# Substitutions in a nanobody directed at a bacterial CpXC domain-containing protein

The target was a CpXC domain-containing protein from bacteria.

Target sequence: MPKMKCRCGDVLSYGEIPCPIEHLFISDTDFDKFVGKIEAENLYSTMKSFLKCPNCNRLWIFWNGFEEEPTEYIQAQ

Starting nanobody, numbered sequentially along the chain: QVQLVESGGGLVQAGGSLRLACIASGRTDDISIMAWFRQAPGKEREFVAAIRLAKDRPYYGESVKGRFTISRDNAKNTVYLQMNRLKPEDTAVYFCAAQRKGVPRSLKEEAFAFWGQGTQVTVSS

This is the structural model for those sequences.
């Protein structure tokens, strides 16, 4: 079940396609393995996800996929 | 082309469980998402669950969250729907569907190019 509770108390739902609070990213070295035209699903298979909480702006980065706990990031003051 | 064959439907009492299977054959390397939809008599077809094959990432409709689990065989040609705590409202024909890689992602039924013939699930009160 793809949802989690943010530290601010809000529930983050990420079970939608497209998911409004989910952002995809890839390392430069992983991206450099692609050349020419690529299939979007092949690119997606190498990318990682983070959620941005719409209430408190915390980032929850899933460095090791959705089966593991994400890492919480908060804007420094 | 892709062919989809459903199995595992049947009659079960409320509170019970069933496991549906969908076997894909043909050009299965062209599939990005496999999904289950259902249609009760006189109602529109409703999204139930999907799995995005690139990472085996599951998605669920609101009415089945926490009760149904979608998964994939490691051989990559079979998708399962485990249905727990079944209710009479789950009674429907369940269809397996598949979405091609070459289209924008969506869980709307119009985005799915390949469909099975359906399997009946009946949940008695």
């Amino acid at each position: 079940m793809p949802k989690m509770k943010c530290r601010c108390g809000d529930v983050l739902s990420y079970g939608e396609i497209p998911c409004p609070i989910e952002h995809l990213f890839i390392s430069d070295t992983d991206f450099d393995k692609f050349v020419g035209k690529i299939e979007a699903e092949n690119l997606y298979s190498t990318m990682k996800s983070f959620l941005k909480c719409p209430n408190c702006n915390r980032l929850w980065i899933f460095w090791n996929g959705f089966e593991e706990e994400p890492t919480e990031y908060i804007q420094a003051q | 082309q892709v062919q989809l064959v459903e199995s595992g439907g049947g009659l079960v009492q409320a509170g019970g469980s069933l496991r549906l299977a969908c076997i894909a054959s043909g050009r299965t390397d062209d599939i990005s998402i496999m999904a289950w939809f259902r249609q009760a008599p006189g109602k529109e077809r409703e999204f139930v669950a999907a799995i995005r094959l690139a990472k085996d990432r599951p998605y669920y409709g609101e009415s089945v969250k926490g009760r149904f689990t979608i998964s994939r065989d490691n051989a990559k040609n079979t998708v399962y729907l485990q249905m727990n705590r079944l209710k009479p409202e789950d009674t429907a024909v369940y269809f397996c569907a598949a979405q091609r890689k070459g289209v924008p992602r969506s869980l709307k039924e119009e985005a799915f190019a390949f469909w099975g013939q359906g399997t009946q699930v009946t949940v008695s009160s």

All structures and changes in binding described here were computed, and none was measured in a laboratory.

## Round 1: R52N, K101R and L107W

After R52N, K101R and L107W, the predicted interface was far less stable. In the starting binder, R52 in CDR2 formed a salt bridge with target E41 and leaned on target Y44. In CDR3, K101 lay against target E39 and E41, and L107 against target I17. The variant could not be placed reliably. Losing the salt bridge may have mattered, but the three effects were inseparable.

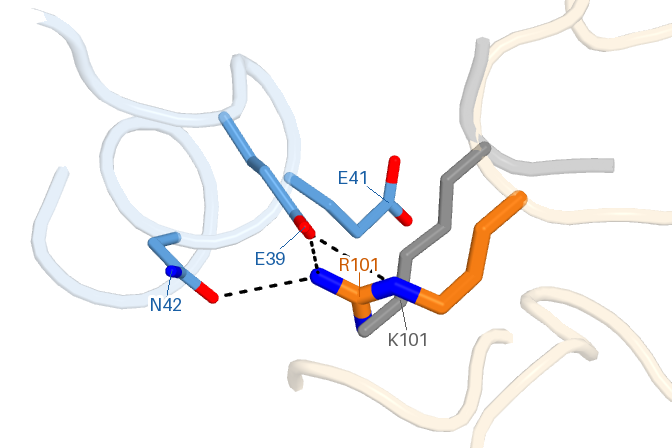
K101R near target E39, E41 and N42, with the old side chain gray, the new one orange and target residues blue. Dashes in these pictures mark polar contacts in a single prediction; the text counts only contacts that most of the models share.

## Round 2: K101L and R105F

K101L and R105F made the binder far inferior to the starting design in predicted binding. Binder K101 had adjoined target E39 and E41, while R105, also in CDR3, had grazed target I17 and E41. No dependable binding mode emerged. Replacing two positive side chains with hydrophobic ones probably suited this acidic patch poorly.

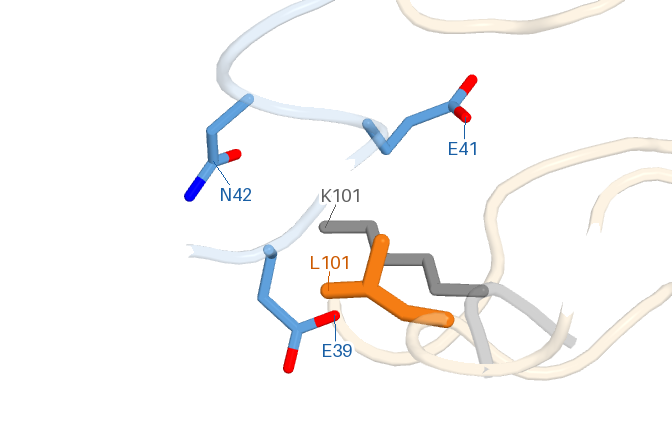
K101L with target E39, E41 and N42.

## Round 3: R57L and Y59L

Introducing R57L and Y59L into CDR2 lowered the predicted affinity. Binder R57 had formed a salt bridge with target E22, hydrogen-bonded to the backbone of target Y14 and touched target F66. Leucine kept only the F66 contact. Binder L59 covered target G15, E16 and I17 as tyrosine had, so the lost polar bonds of R57 seemed the likelier cause.

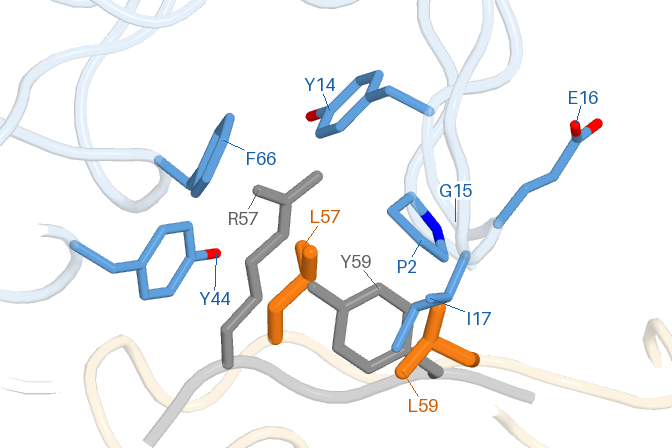
R57L and Y59L with target Y14, G15, E16, I17 and F66.

## Round 4: R105K

Once the binder acquired R105K, the modelled complex was more stable. Arginine had only brushed target I17 and E41, whereas lysine settled against E41. Elsewhere, binder E62 gained a salt bridge with target K3, although binder K65 approached that same positive charge and binder Y59 lost touch with target E16. The shorter side chain may have fitted better while preserving the charge. R105K was carried forward.

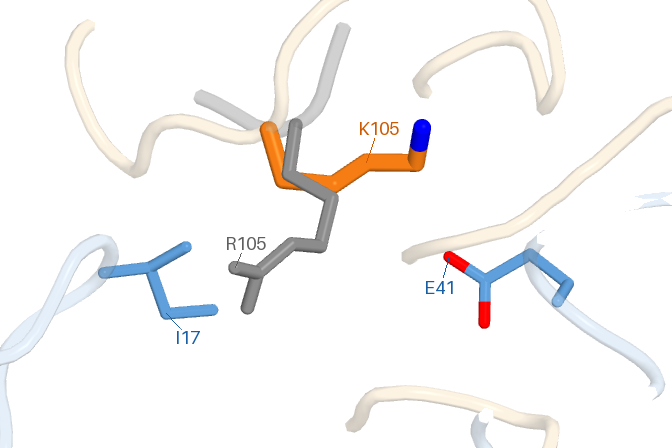
R105K with target I17 and E41.

## Round 5: Y59V and L107F

After Y59V and L107F, the binder was expected to bind much more loosely than the best design so far. Binder Y59 had rested on target G15 and I17, and binder L107 on I17. The variant's position on the target was uncertain. Valine may have been too short to cover this loop, or phenylalanine too bulky beside it.

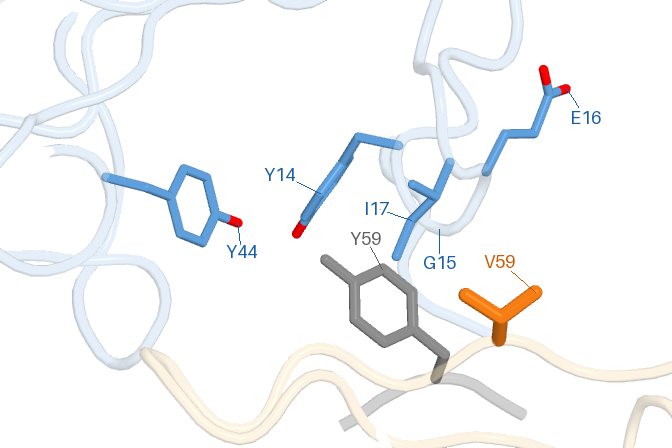
Y59V with target G15, E16 and I17.

## Round 6: R57D

According to the prediction, the R57D variant bound far worse than the best design so far, and no credible arrangement of the complex was found. Aspartate could not replace arginine's hydrogen bond to the backbone of target Y14, and it put a negative charge where the salt bridge to target E22 had been. Lost bonds and repulsion probably acted together.

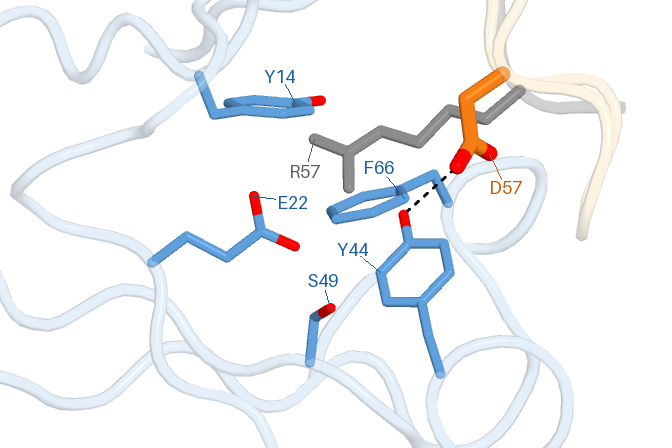
R57D with target Y14, E22 and F66.

## Round 7: A54S and K101H

With A54S and K101H, the computed interface was less stable. In CDR2, binder A54 had nestled against the target helix at Y44 and S45; serine instead hydrogen-bonded to target E41. Binder H101 still touched E41 but no longer reached target E39. Binder R57 gained a hydrogen bond to Y44, while binder S32 lost contact with E41. The new bonds apparently did not repay the lost packing and the weaker charge of histidine.

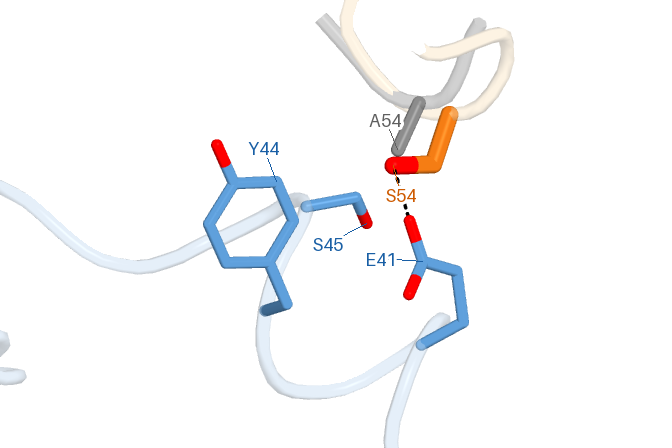
A54S with target E41, Y44 and S45.

## Round 8: K101R and L107Q

In predicted binding, K101R and L107Q made the binder superior to the best design so far. Lysine had merely lain against target E39 and E41. Arginine, whose guanidinium group can engage several partners, kept the E41 contact and added a salt bridge with E39 and a hydrogen bond to target N42. Binder Q107 traded leucine's contact with target I17 for a hydrogen bond to its backbone.

Binder Y60 also formed a backbone hydrogen bond with target G15, while the bridge from binder E62 to target K3 disappeared, along with the like-charge approach of binder K65. The added polar bonds plausibly explained the gain, though neither substitution was tested alone. Both were kept.

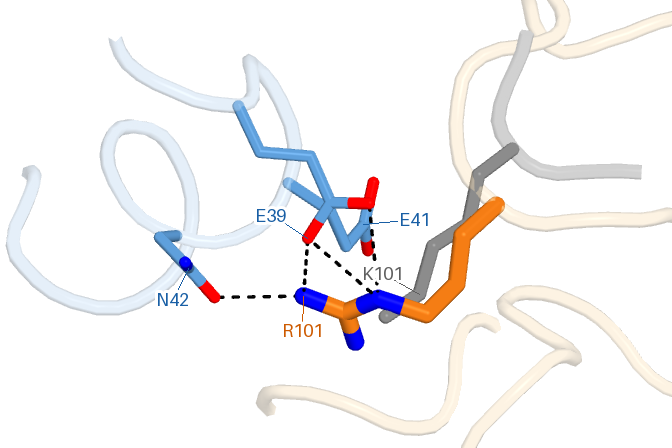
K101R with target E39, E41 and N42.

## Round 9: A54F, R57P and Y59E

Introducing A54F, R57P and Y59E sharply reduced the predicted affinity and left the binding mode unresolved. Phenylalanine may have crowded target Y44 and S45, where alanine had fitted. Proline could not reproduce arginine's bonds to target Y14 and E22, and glutamate replaced the ring that had covered target G15 and I17. Any of these could have contributed.

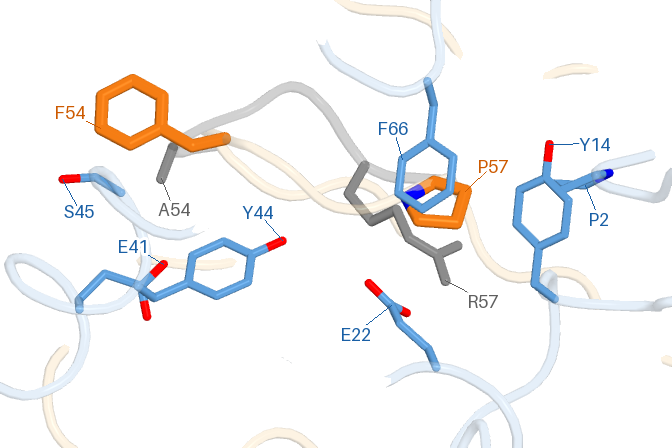
R57P and A54F, laid onto the earlier design's pose, with target Y14, E22, Y44 and S45.

## Round 10: R52S, Y59R and Q107V

When the binder acquired R52S, Y59R and Q107V, the modelled complex became far less stable, with no trustworthy placement. Serine could not supply the salt bridge from binder R52 to target E41. Arginine displaced the aromatic ring over target G15 and I17, and valine lacked the amide suited to bonding with the I17 backbone. Their separate costs remained unknown.

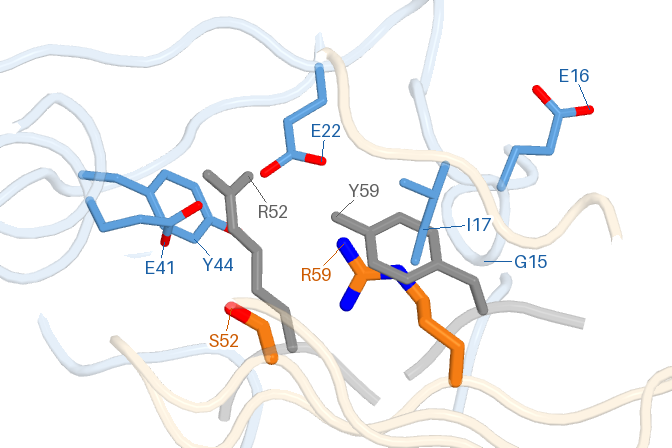
Y59R and R52S with target G15, I17, E41 and Y44.

## Round 11: K55R and Q107I

After K55R and Q107I, predicted binding was much looser. In CDR2, binder K55 had touched target Y44 and hydrogen-bonded to the backbones of target Y44 and M47. Arginine kept those bonds, added others to Y44 and target S49, and spread across target S45, K48 and F66. Binder I107 rested against target I17 without glutamine's hydrogen bond. With so much gained and so little lost, the contacts did not explain the decline.

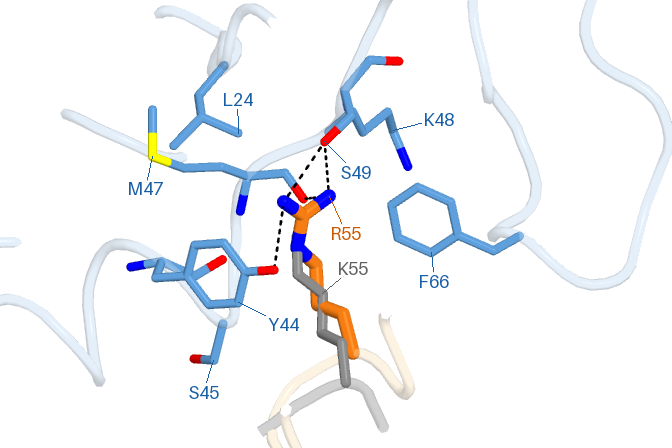
K55R with target Y44, S45, M47, K48, S49 and F66.

## Round 12: R57I and P58Y

The variant with R57I and P58Y was predicted to bind far worse than the best design so far, and its orientation was unreliable. Isoleucine could not make arginine's polar bonds to target Y14 and E22, a likely cause given round 6. Binder P58 had only skimmed target P2 and G15, but replacing it may also have altered the shape of CDR2.

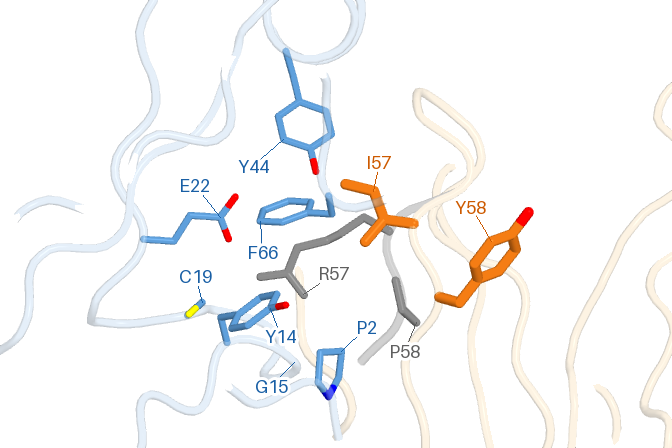
R57I and P58Y with target P2, Y14, G15 and E22.

## Round 13: R101I and S106H

The predicted interface after R101I and S106H was far less stable. Binder I101 still touched target E41 but lost the salt bridge with target E39 and the hydrogen bond to target N42. Next along CDR3, S106 had hardly reached target I17, and histidine met target P18. Modest gains elsewhere apparently could not replace the polar bonds of arginine.

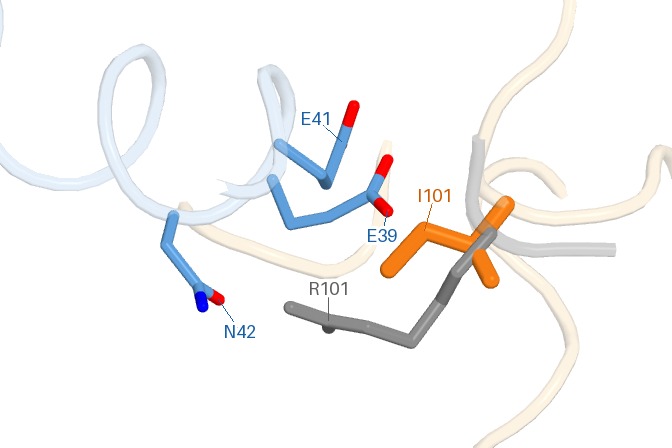
R101I with target E39, E41 and N42.

## Round 14: K55R, P58L and Q99L

K55R, P58L and Q99L together put the binder ahead of the best design so far in predicted binding. Binder R55 kept lysine's bond to the backbone of target M47, hydrogen-bonded to target Y44 and S49, and extended over target S45, K48 and F66. Binder L58, like proline, only skirted the target, and neither residue at position 99 in CDR3 made lasting contact. Framework K65 gained a hydrogen bond to target S13.

Arginine offered the most visible explanation, but it had made similar contacts in round 11, so the credit could not be assigned to it alone. All three substitutions were carried forward.

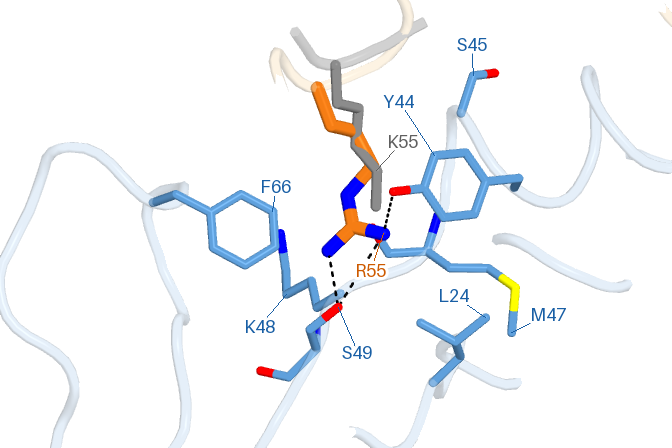
K55R with target Y44, S45, M47, K48, S49 and F66.

## Round 15: Q107I

Introducing Q107I left the predicted affinity about the same. Binder Q107 by now scarcely touched target I17, and isoleucine's closer contact brought no clear benefit. The substitution was thus not harmful in every setting, and round 11 remained unexplained. Glutamine was retained.

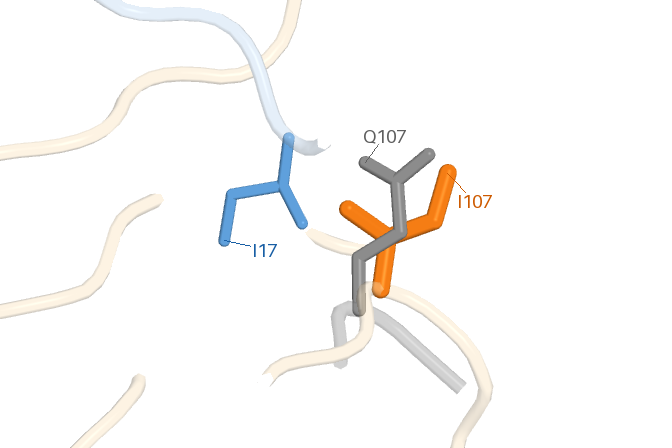
Q107I with target I17.

## Round 16: R55L and K105I

Once the binder acquired R55L and K105I, the computed complex was far less stable. Binder L55 touched target Y44 and S45 but lost all of arginine's hydrogen bonds and its reach to target K48 and F66. Binder K105 now lay against target I17, as did its replacement. The losses at position 55 seemed the likelier cause, although removing the charge at 105 may have contributed.

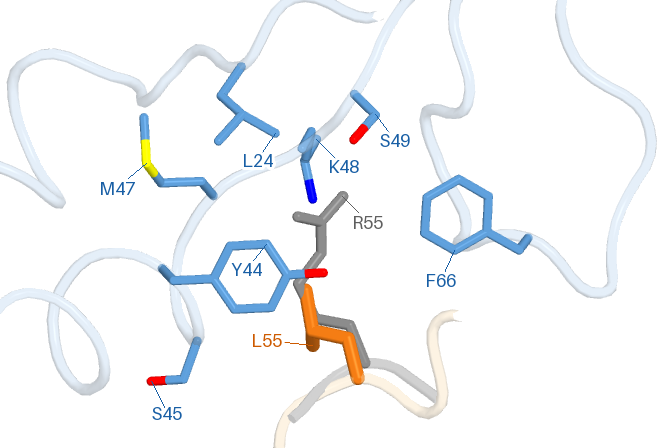
R55L with target Y44, S45, M47, K48, S49 and F66.

## Round 17: E109P

After E109P, the binder was expected to bind much as before. Neither glutamate nor proline at this CDR3 position touched the target consistently, and the loop apparently tolerated the added rigidity. The substitution was not kept.

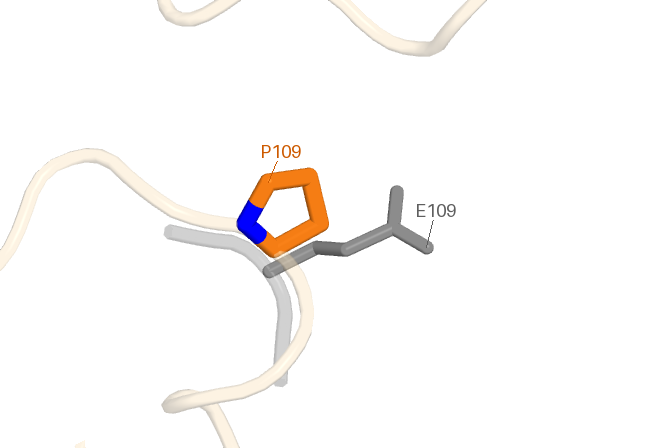
E109P, with no target residue close enough to be drawn.

## Round 18: R57L

According to the prediction, the R57L variant bound far worse than the best design so far and could not be positioned with confidence. Leucine could offer neither the salt bridge to target E22 nor the hydrogen bond to the backbone of target Y14. Tested alone, it supported the inference from round 3 that hydrophobic contact was insufficient here.

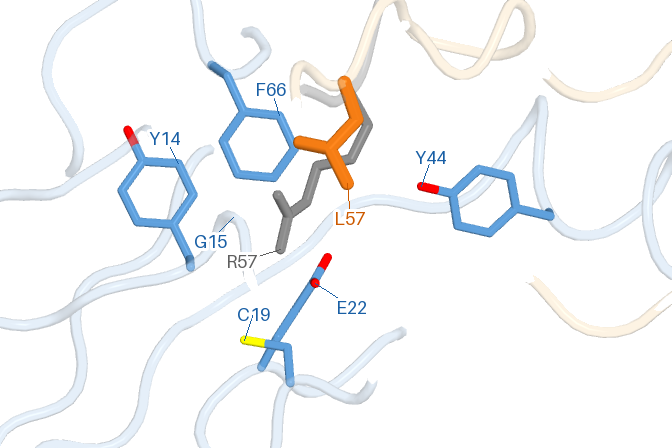
R57L with target Y14, E22 and F66.

## Round 19: D29S

With D29S, the modelled interface was about as stable as before. This CDR1 position made no persistent contact with the target as either aspartate or serine, which probably explained the indifference. Aspartate was retained.

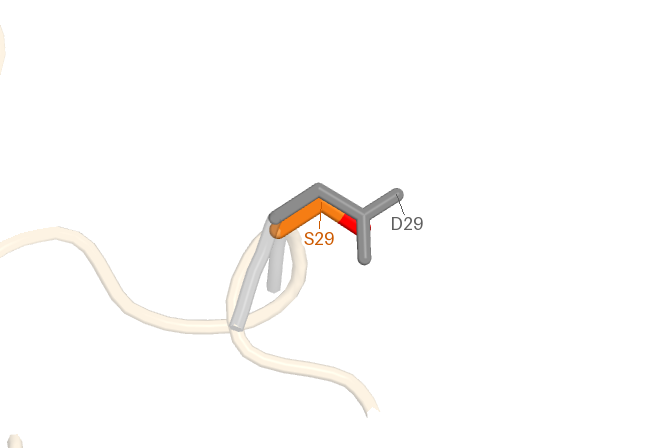
D29S, with no target residue close enough to be drawn.

## The final design and the target's preferences

The best design overall came from round 14 and carried K55R, P58L, Q99L, K101R, R105K and L107Q. Its interface was modelled with confidence, and its predicted binding was far better than that of the starting nanobody.

Final sequence: QVQLVESGGGLVQAGGSLRLACIASGRTDDISIMAWFRQAPGKEREFVAAIRLARDRLYYGESVKGRFTISRDNAKNTVYLQMNRLKPEDTAVYFCAALRRGVPKSQKEEAFAFWGQGTQVTVSS

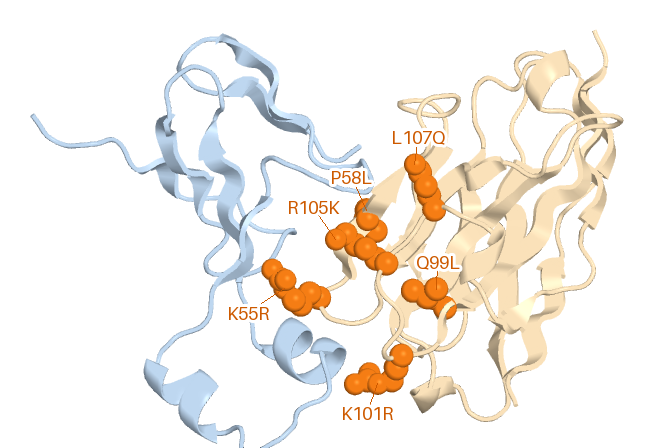
The final complex, with the target pale blue, the binder pale orange and side chains that differ from the start as orange spheres.

The predictions favored long, positively charged side chains that also donate hydrogen bonds. The evidence was clearest for binder R57, which joined target E22 and the Y14 backbone: every variant that replaced it fared worse. Binder R52 and R101 served the acidic patch at target E41 and E39, and binder R55 reached target Y44, M47 and S49, although these positions were changed only alongside others.

Around these anchors, the favored designs kept a small alanine at binder position 54 against the target helix and a tyrosine at 59 over target G15 and I17. Lysine was preferred to arginine at 105, while 107 accepted glutamine or isoleucine in the final setting, and the changes at 29 and 109 made little difference. The predictions argued against a negative charge facing target E22 and against trading the binder's charged anchors for hydrophobic or short side chains, even where some packing survived.